# Interface replacements in a minibinder against a 3'-5' exonuclease

The target is a 3'-5' exonuclease from unclassified Bacteroidota, possibly a single domain of it: MNNSYQSKITKEEIAELPLTKFNEEIIVIDNKKKLEAIIADLKKERILGFDTETRPAFKKGRTNKVALLQLSSEHKAYLFRLNKIGLPDSLKEILSDDKTLKIGIAIRDDIKILQKLNKFEANSFVELQQFVKQFNIENNGMKKLAGIVLKSKISKAQQLSNWENETLTEAQLNYAATDAWICYKIYKKLSAI

The starting design is a 63-residue minibinder: MDEELEYPIRTAIRVIRIAIKALEDSGGNEEDNEIILEQLKLRMRDFVQYLEEYFERKKRERQ

Here is the predicted structure of the unmutated complex.
């Protein structure tokens, strides 16, 4: 396997890169009416980018509640509003399916928060922070990995926004879809076998 | 420390660390920085409101 990737990238190098974002179909799921059709489509995918979003809460609770689960393929991003639908059994089946890879960054906490909504055995999750090491890549943050692997920069400006808003803004939707899709793209690029 | 204080303080630290990292990583992008700072401001208002309500409740409990 050819090791052609930088091991580290600087902020200055990233600043020179073109901005990228997900520009294709974003499907927001905030009720259960179309859920079975959406799950059937997702089960056709072998690889999905994965991320979650949570609104920080300052009141003590048993857990911070996850508001959004993103699953992305090459051309579609599915944004599940978990604060509105919980984690339905059919959706958790995707997270447990050992035939579908779920690709993310720093996923342990994401998995734990999801498991608090509905118990499942996490199968076939790929942690990019570990996966990239076989390519001699030492950086592990999403912006740096996008720079090294995809030669692109991404915005993280919406990270602290309120993911429990009644209607998510276009900027929030684009941000959340991009984060999951970037994980998919990084994995596909590195795995070009 | 009181758990009713430890939890919100730990959350505030995490929010601030996220905001600092995002500002450092923005490369001086003014539009991104404005958004990051506005979101940080809103989260810190939530934190301050929680602390004010906490201390007001504790003051009443001492009476």
């Amino acid at each position: 396997m050819n090791n052609s990737y930088q091991s580290k990238i600087t902020k200055e190098e990233i600043a020179e890169l073109p901005l990228t974002k997900f520009n294709e179909e974003i499907i927001v799921i905030d009720n259960k009416k179309k859920l079975e059709a959406i799950i059937a489509d997702l089960k056709k995918e072998r690889i999905l980018g994965f991320d979650t979003e949570t609104r920080p809460a300052f009141k003590k609770g048993r857990t911070n509640k996850v508001a959004l689960l993103q699953l992305s393929s090459e051309h579609k991003a599915y944004l599940f509003r978990l604060n509105k639908i919980g984690l339905p059994d059919s959706l958790k089946e995707i997270l447990s399916d050992d035939k579908t890879l779920k690709i993310g960054i720093a996923i342990r906490d994401d998995i734990k928060i999801l498991q608090k909504l509905n118990k499942f055995e996490a199968n076939s999750f790929v942690e990019l922070q570990q996966f990239v090491k076989q390519f001699n890549i030492e950086n592990n943050g999403m912006k740096k990995l996008a720079g090294i692997v995809l030669k692109s920069k991404i915005s993280k400006a919406q990270q602290l926004s309120n993911w429990e808003n009644e209607t998510l803004t276009e900027a929030q939707l684009n941000y959340a879809a991009t984060d999951a899709w970037i994980c998919y793209k990084i994995y596909k690029k590195l795995s070009a076998i | 420390m009181d758990e009713e204080l430890e939890y919100p303080i730990r959350t505030a630290i995490r929010v601030i660390r996220i905001a600092i990292k995002a500002l450092e990583d923005s490369g001086g992008n003014e539009e991104d920085n404005e958004i990051i700072l506005e979101q940080l401001k809103l989260r810190m208002r939530d934190f301050v409101q929680y602390l004010e309500e906490y201390f007001e409740r504790k003051k009443r409990e001492r009476q």

Two binder helices lie against a site formed mainly by two target stretches, Arg55 to Asn64 and Ser155 to Asn162. Both are mostly loop, with Pro56, Phe58, Ala157 and Leu160 set among polar and positively charged residues. The target's Lys11 and Lys143 complete the site.

Every outcome here is a prediction from a modeled structure, and nothing is measured. Each variant is compared with the baseline, meaning the best design up to that point.

## R43W

The binder's Arg43, on helix 2, rests on the target's Pro56 and hydrogen-bonds to the Leu160 backbone, close to the like charge of Arg55. R43W is predicted to favor binding strongly and becomes the baseline.

Trp43 keeps the hydrogen bond and lies against the target's Arg55, Pro56, Phe58 and Asn162, while the binder's Tyr7 gains a hydrogen bond to the target's Arg62 backbone. The gain likely comes from exchanging charge repulsion for broad aromatic contact.

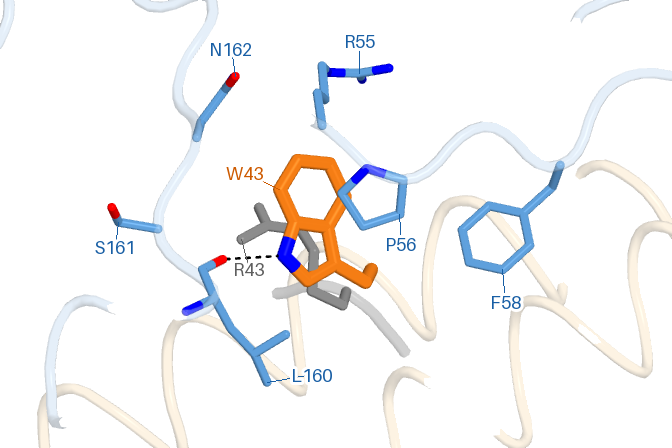
R43W, with the old side chain gray, the new one orange, and target residues Arg55, Pro56, Phe58 and Leu160 to Asn162 blue. The close-ups each come from a single predicted structure, whose polar contacts are dashed; the discussion ignores those that don't recur across predictions.

## Y7K

The binder's Tyr7, on helix 1, touches the target's Phe58 and hydrogen-bonds to Asn64 and the Arg62 backbone. The Y7K variant is predicted to bind far less tightly than the baseline and is dropped.

Lys7 retains only the bond to Arg62, and the binder's Glu4 loses a salt bridge with the target's Lys60. Lysine probably cannot replace the ring and its hydroxyl, and it brings positive charge to an already basic loop.

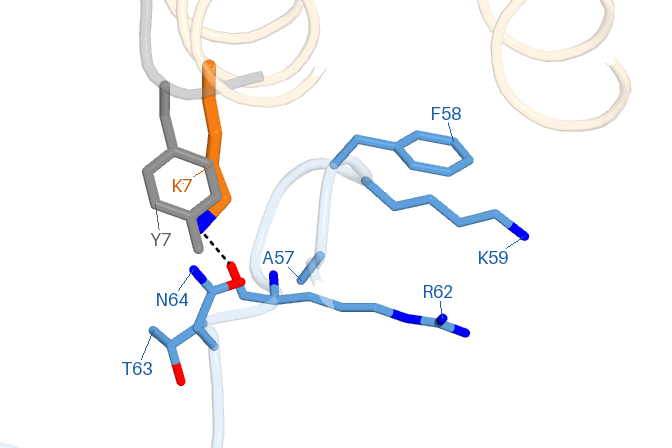
Y7K beside the target's Phe58, Arg62 and Asn64.

## W43V

The binder's Trp43 spans both target stretches, contacting Arg55, Pro56, Phe58, Asn162 and the Leu160 backbone. When W43V is introduced, the modeled complex is much weaker, so tryptophan stays.

Val43 reaches only the target's Pro56 and Phe58, and contacts near the start of helix 1 rearrange. Valine is uncharged, so merely avoiding repulsion seems insufficient without tryptophan's reach and hydrogen bond.

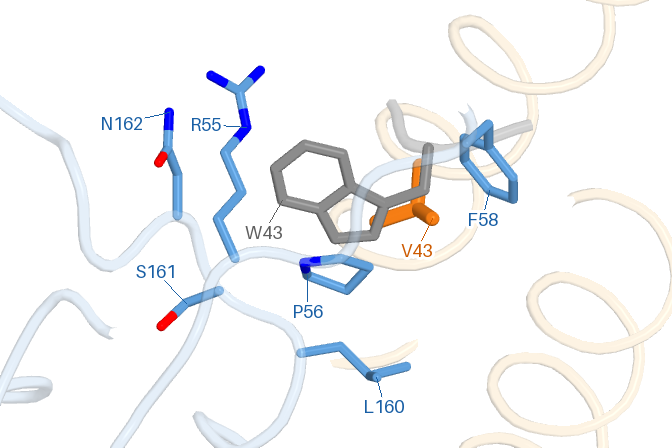
W43V with the target's Arg55, Pro56, Phe58 and Leu160.

## W43E

This replacement puts a carboxylate where the binder's Trp43 lies against the target's Arg55, Pro56 and Phe58. With W43E applied, predicted binding is greatly reduced, and the baseline stands.

Glu43 only grazes those residues and Leu160, forming no salt bridge with Arg55. The binder's Pro8 also loses contact with the target's Phe58. An opposite charge appears to be no substitute for filling this space.

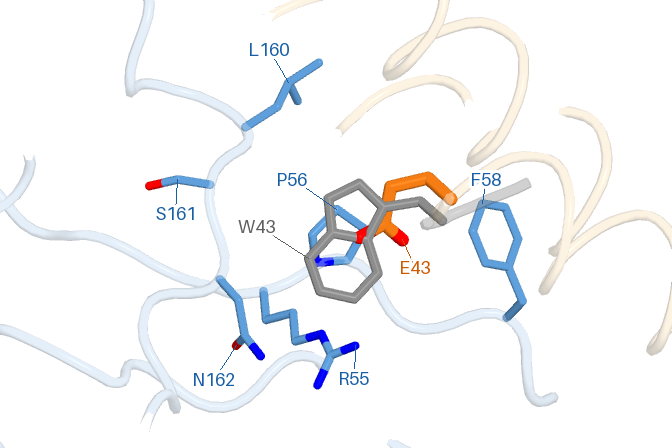
W43E with the target's Arg55, Pro56, Phe58 and Leu160.

## Q39V

The binder's Gln39, on helix 2, contacts the target's Leu160 and Ser161 and hydrogen-bonds to the Ser161 backbone. The Q39V variant's computed affinity sinks below the baseline's, and it is set aside.

Val39 touches both residues without the hydrogen bond, and several helix 1 contacts shift. A branched, nonpolar side chain may be a poor neighbor for the polar edge of this loop.

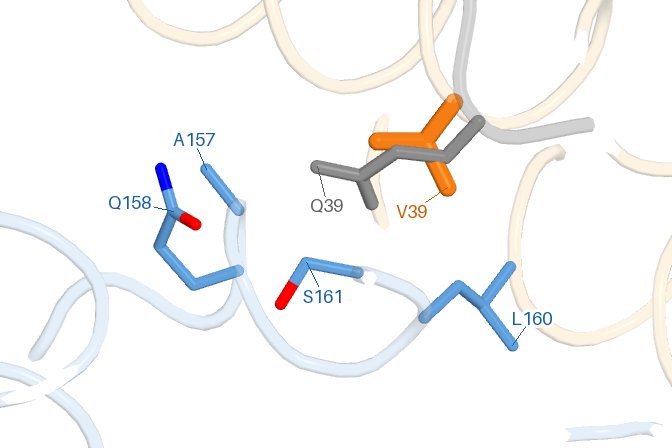
Q39V near the target's Leu160 and Ser161.

## P8F

The binder's Pro8, on helix 1, sits against the target's Phe58. The expectation is that P8F weakens binding greatly, so proline remains.

Phe8 touches the target's Phe58 and Lys59. However, the binder's Glu4, Tyr7 and Trp43 lose interactions with the target's Lys60, Arg62 and Asn162 respectively, although Tyr7 gains a bond to the Ala57 backbone. The bulky ring probably disturbs the surrounding fit.

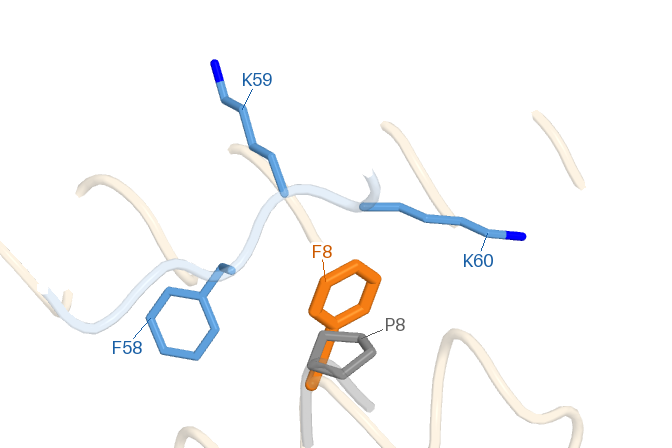
P8F alongside the target's Phe58, Lys59 and Lys60.

## I35R

The binder's Ile35, on helix 2, rests on the target's Ala157. I35R is predicted to disfavor binding strongly and is not kept.

The variant cannot be placed reliably on the target, so its contacts offer no explanation. A long, charged side chain plausibly suits this small nonpolar spot poorly.

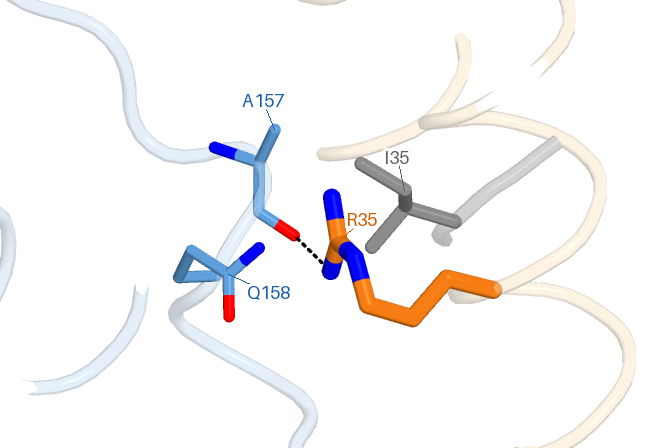
I35R with the target's Ala157 and Gln158.

## D32K

The binder's Asp32, on helix 2, hydrogen-bonds to the target's Ser155 and touches Ala157. The D32K variant is expected to bind far less tightly than the baseline and is discarded.

Its bound arrangement is too uncertain to read. Reversing the charge removes a hydrogen-bond acceptor and may introduce repulsion from the target's Lys156, though this is conjecture.

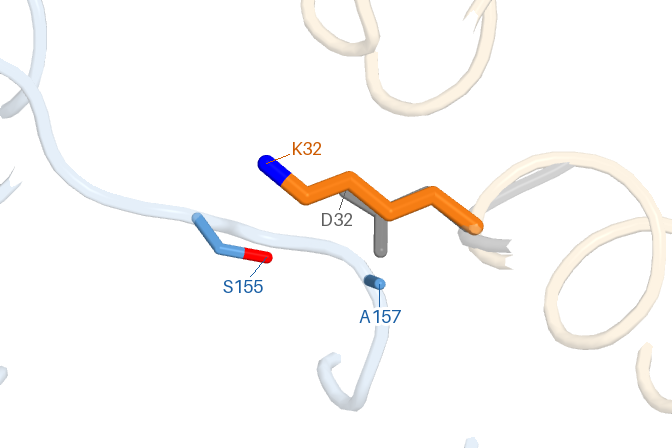
D32K laid onto the earlier design's pose, with the target's Ser155 and Ala157.

## F47K

The binder's Phe47, on helix 2, meets the target's Phe58. When F47K is introduced, the predicted complex is much weaker, and phenylalanine is retained.

No dependable model of the complex emerges. The likely cost is placing a charge in the largely nonpolar cluster around the target's Phe58.

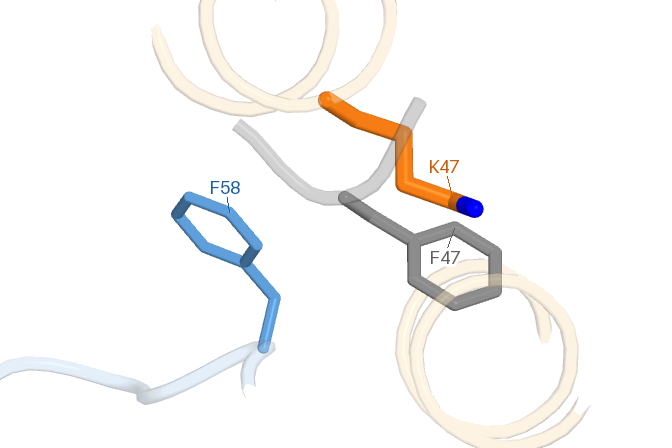
F47K next to the target's Phe58.

## I35H

Histidine replaces the binder's Ile35, which contacts the target's Ala157. With I35H applied, modeled binding is reduced, so isoleucine stays.

His35 instead touches and hydrogen-bonds to the target's Gln158, while the binder's Glu4 and Tyr7 each lose a polar interaction. Together with I35R, this suggests that nonpolar contact with Ala157 is worth more here than added polarity.

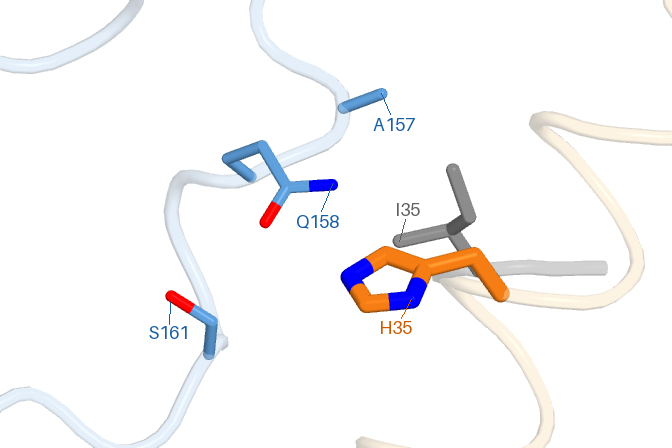
I35H with the target's Ala157, Gln158 and Ser161.

## Q39N

This replacement shortens the binder's Gln39, which touches the target's Leu160 and Ser161 and bonds to the Ser161 backbone. The Q39N variant's predicted affinity rises above the baseline's, making R43W/Q39N the new baseline.

Asn39 touches the same residues and, like valine, lacks the hydrogen bond. The contacts therefore do not explain the gain, and loss of that bond alone cannot explain Q39V. A compact side chain that stays polar may simply fit better.

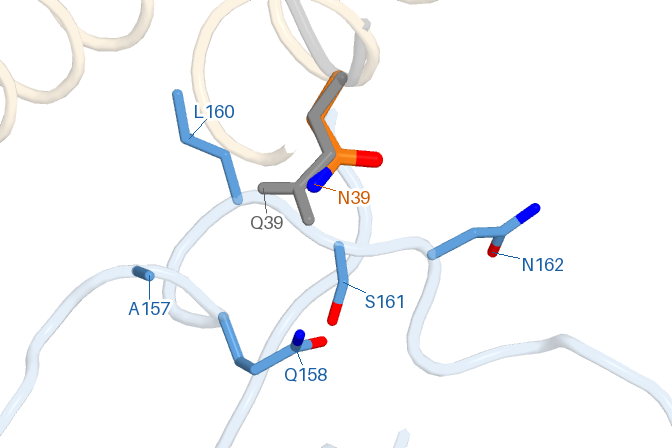
Q39N near the target's Leu160, Ser161 and Asn162.

## P8G

Glycine removes the ring with which the binder's Pro8 touches the target's Phe58. The prediction is that P8G leaves binding about unchanged, and it is not adopted.

Gly8 hardly reaches Phe58, and the binder's Trp43 loses contact with it, while the binder's Thr11 picks up the target's Ala57. Position 8 seems to tolerate losing bulk much better than gaining it.

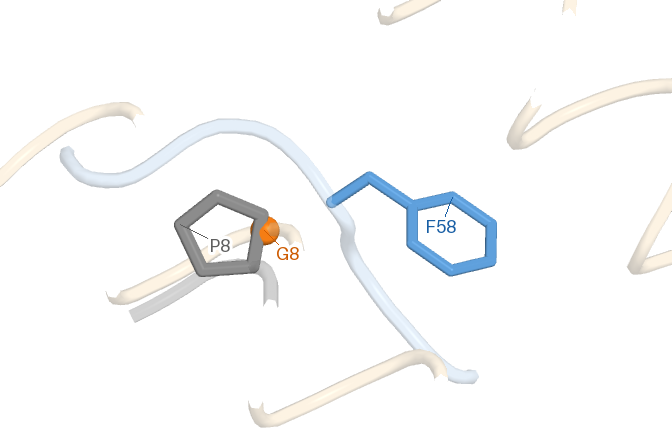
P8G beside the target's Phe58.

## W43R

With Asn39 now present, arginine returns in place of the binder's Trp43, which covers the target's Arg55, Pro56, Phe58 and Asn162. W43R is computed to disfavor binding strongly, so the baseline holds.

Arg43 keeps the contact with the target's Pro56 and the bond to the Leu160 backbone, but again sits near Arg55. Since both side chains make that bond, tryptophan's advantage over arginine probably lies in its broad surface and lack of charge.

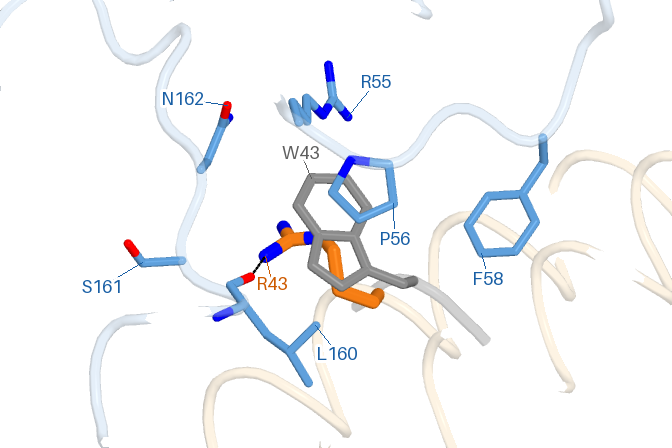
W43R with the target's Arg55, Pro56, Phe58 and Leu160.

## A22L

The binder's Ala22, on helix 1, makes no consistent contact with the target. The A22L variant is predicted to bind more tightly than the baseline, and R43W/Q39N/A22L is carried forward.

Leu22 reaches the target's Lys156 and Leu160, although the binder's Asp25 loses some contact with the target's Lys143. The longer side chain likely fills unused space against Leu160 and the hydrocarbon stem of Lys156.

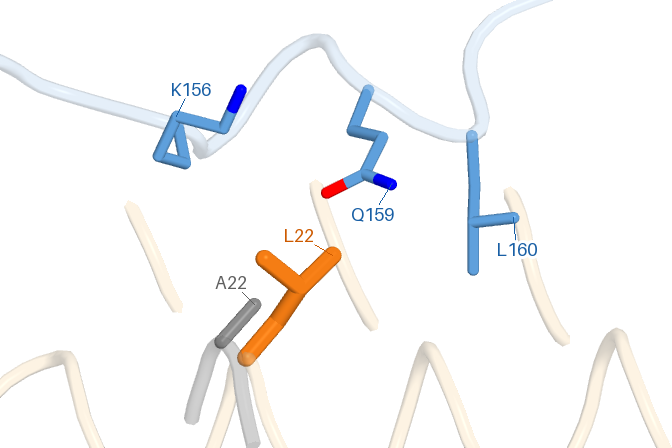
A22L with the target's Lys156, Gln159 and Leu160.

## D32E

This replacement lengthens the binder's Asp32, which bonds to the target's Ser155 and touches Ala157. With D32E applied, predicted binding is roughly maintained, and the baseline keeps aspartate.

Glu32 makes the same contacts, while the binder's Asp25 loses its backbone hydrogen bond to the target's Lys143. Alongside D32K, this suggests that the carboxylate matters more than side-chain length.

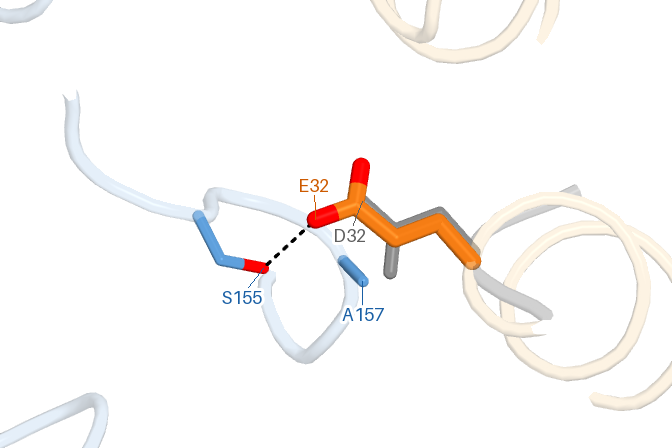
D32E beside the target's Ser155 and Ala157.

## The final design and what the target wants

The best design overall is R43W/Q39N/A22L, predicted to bind far better than the start, with a confidently modeled interface: MDEELEYPIRTAIRVIRIAIKLLEDSGGNEEDNEIILENLKLWMRDFVQYLEEYFERKKRERQ

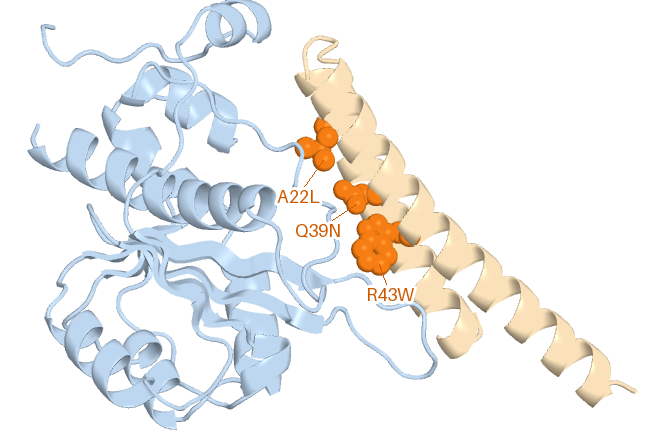
The whole final complex, with the target pale blue, the binder pale orange and the side chains that differ from the start as orange spheres.

The predictions favor a large, uncharged aromatic at binder position 43, where tryptophan bridges both target stretches. They also favor keeping the binder's Phe47 against the target's Phe58, and its Tyr7, which hydrogen-bonds to the target's Asn64. The binder's Thr11, Val15, Ile18, Asp25, Ile36, Asp46 and Tyr50 make further modeled contacts but are untested.

Along the target's Ser155 to Asn162 loop, the predictions favor nonpolar side chains at binder positions 22 and 35, asparagine at 39, and either acidic residue at 32. Position 8 does best when small. They disfavor positive charge at 7, 32, 35, 43 and 47, a bulky ring at 8, histidine at 35, valine at 39, and valine or glutamate at 43.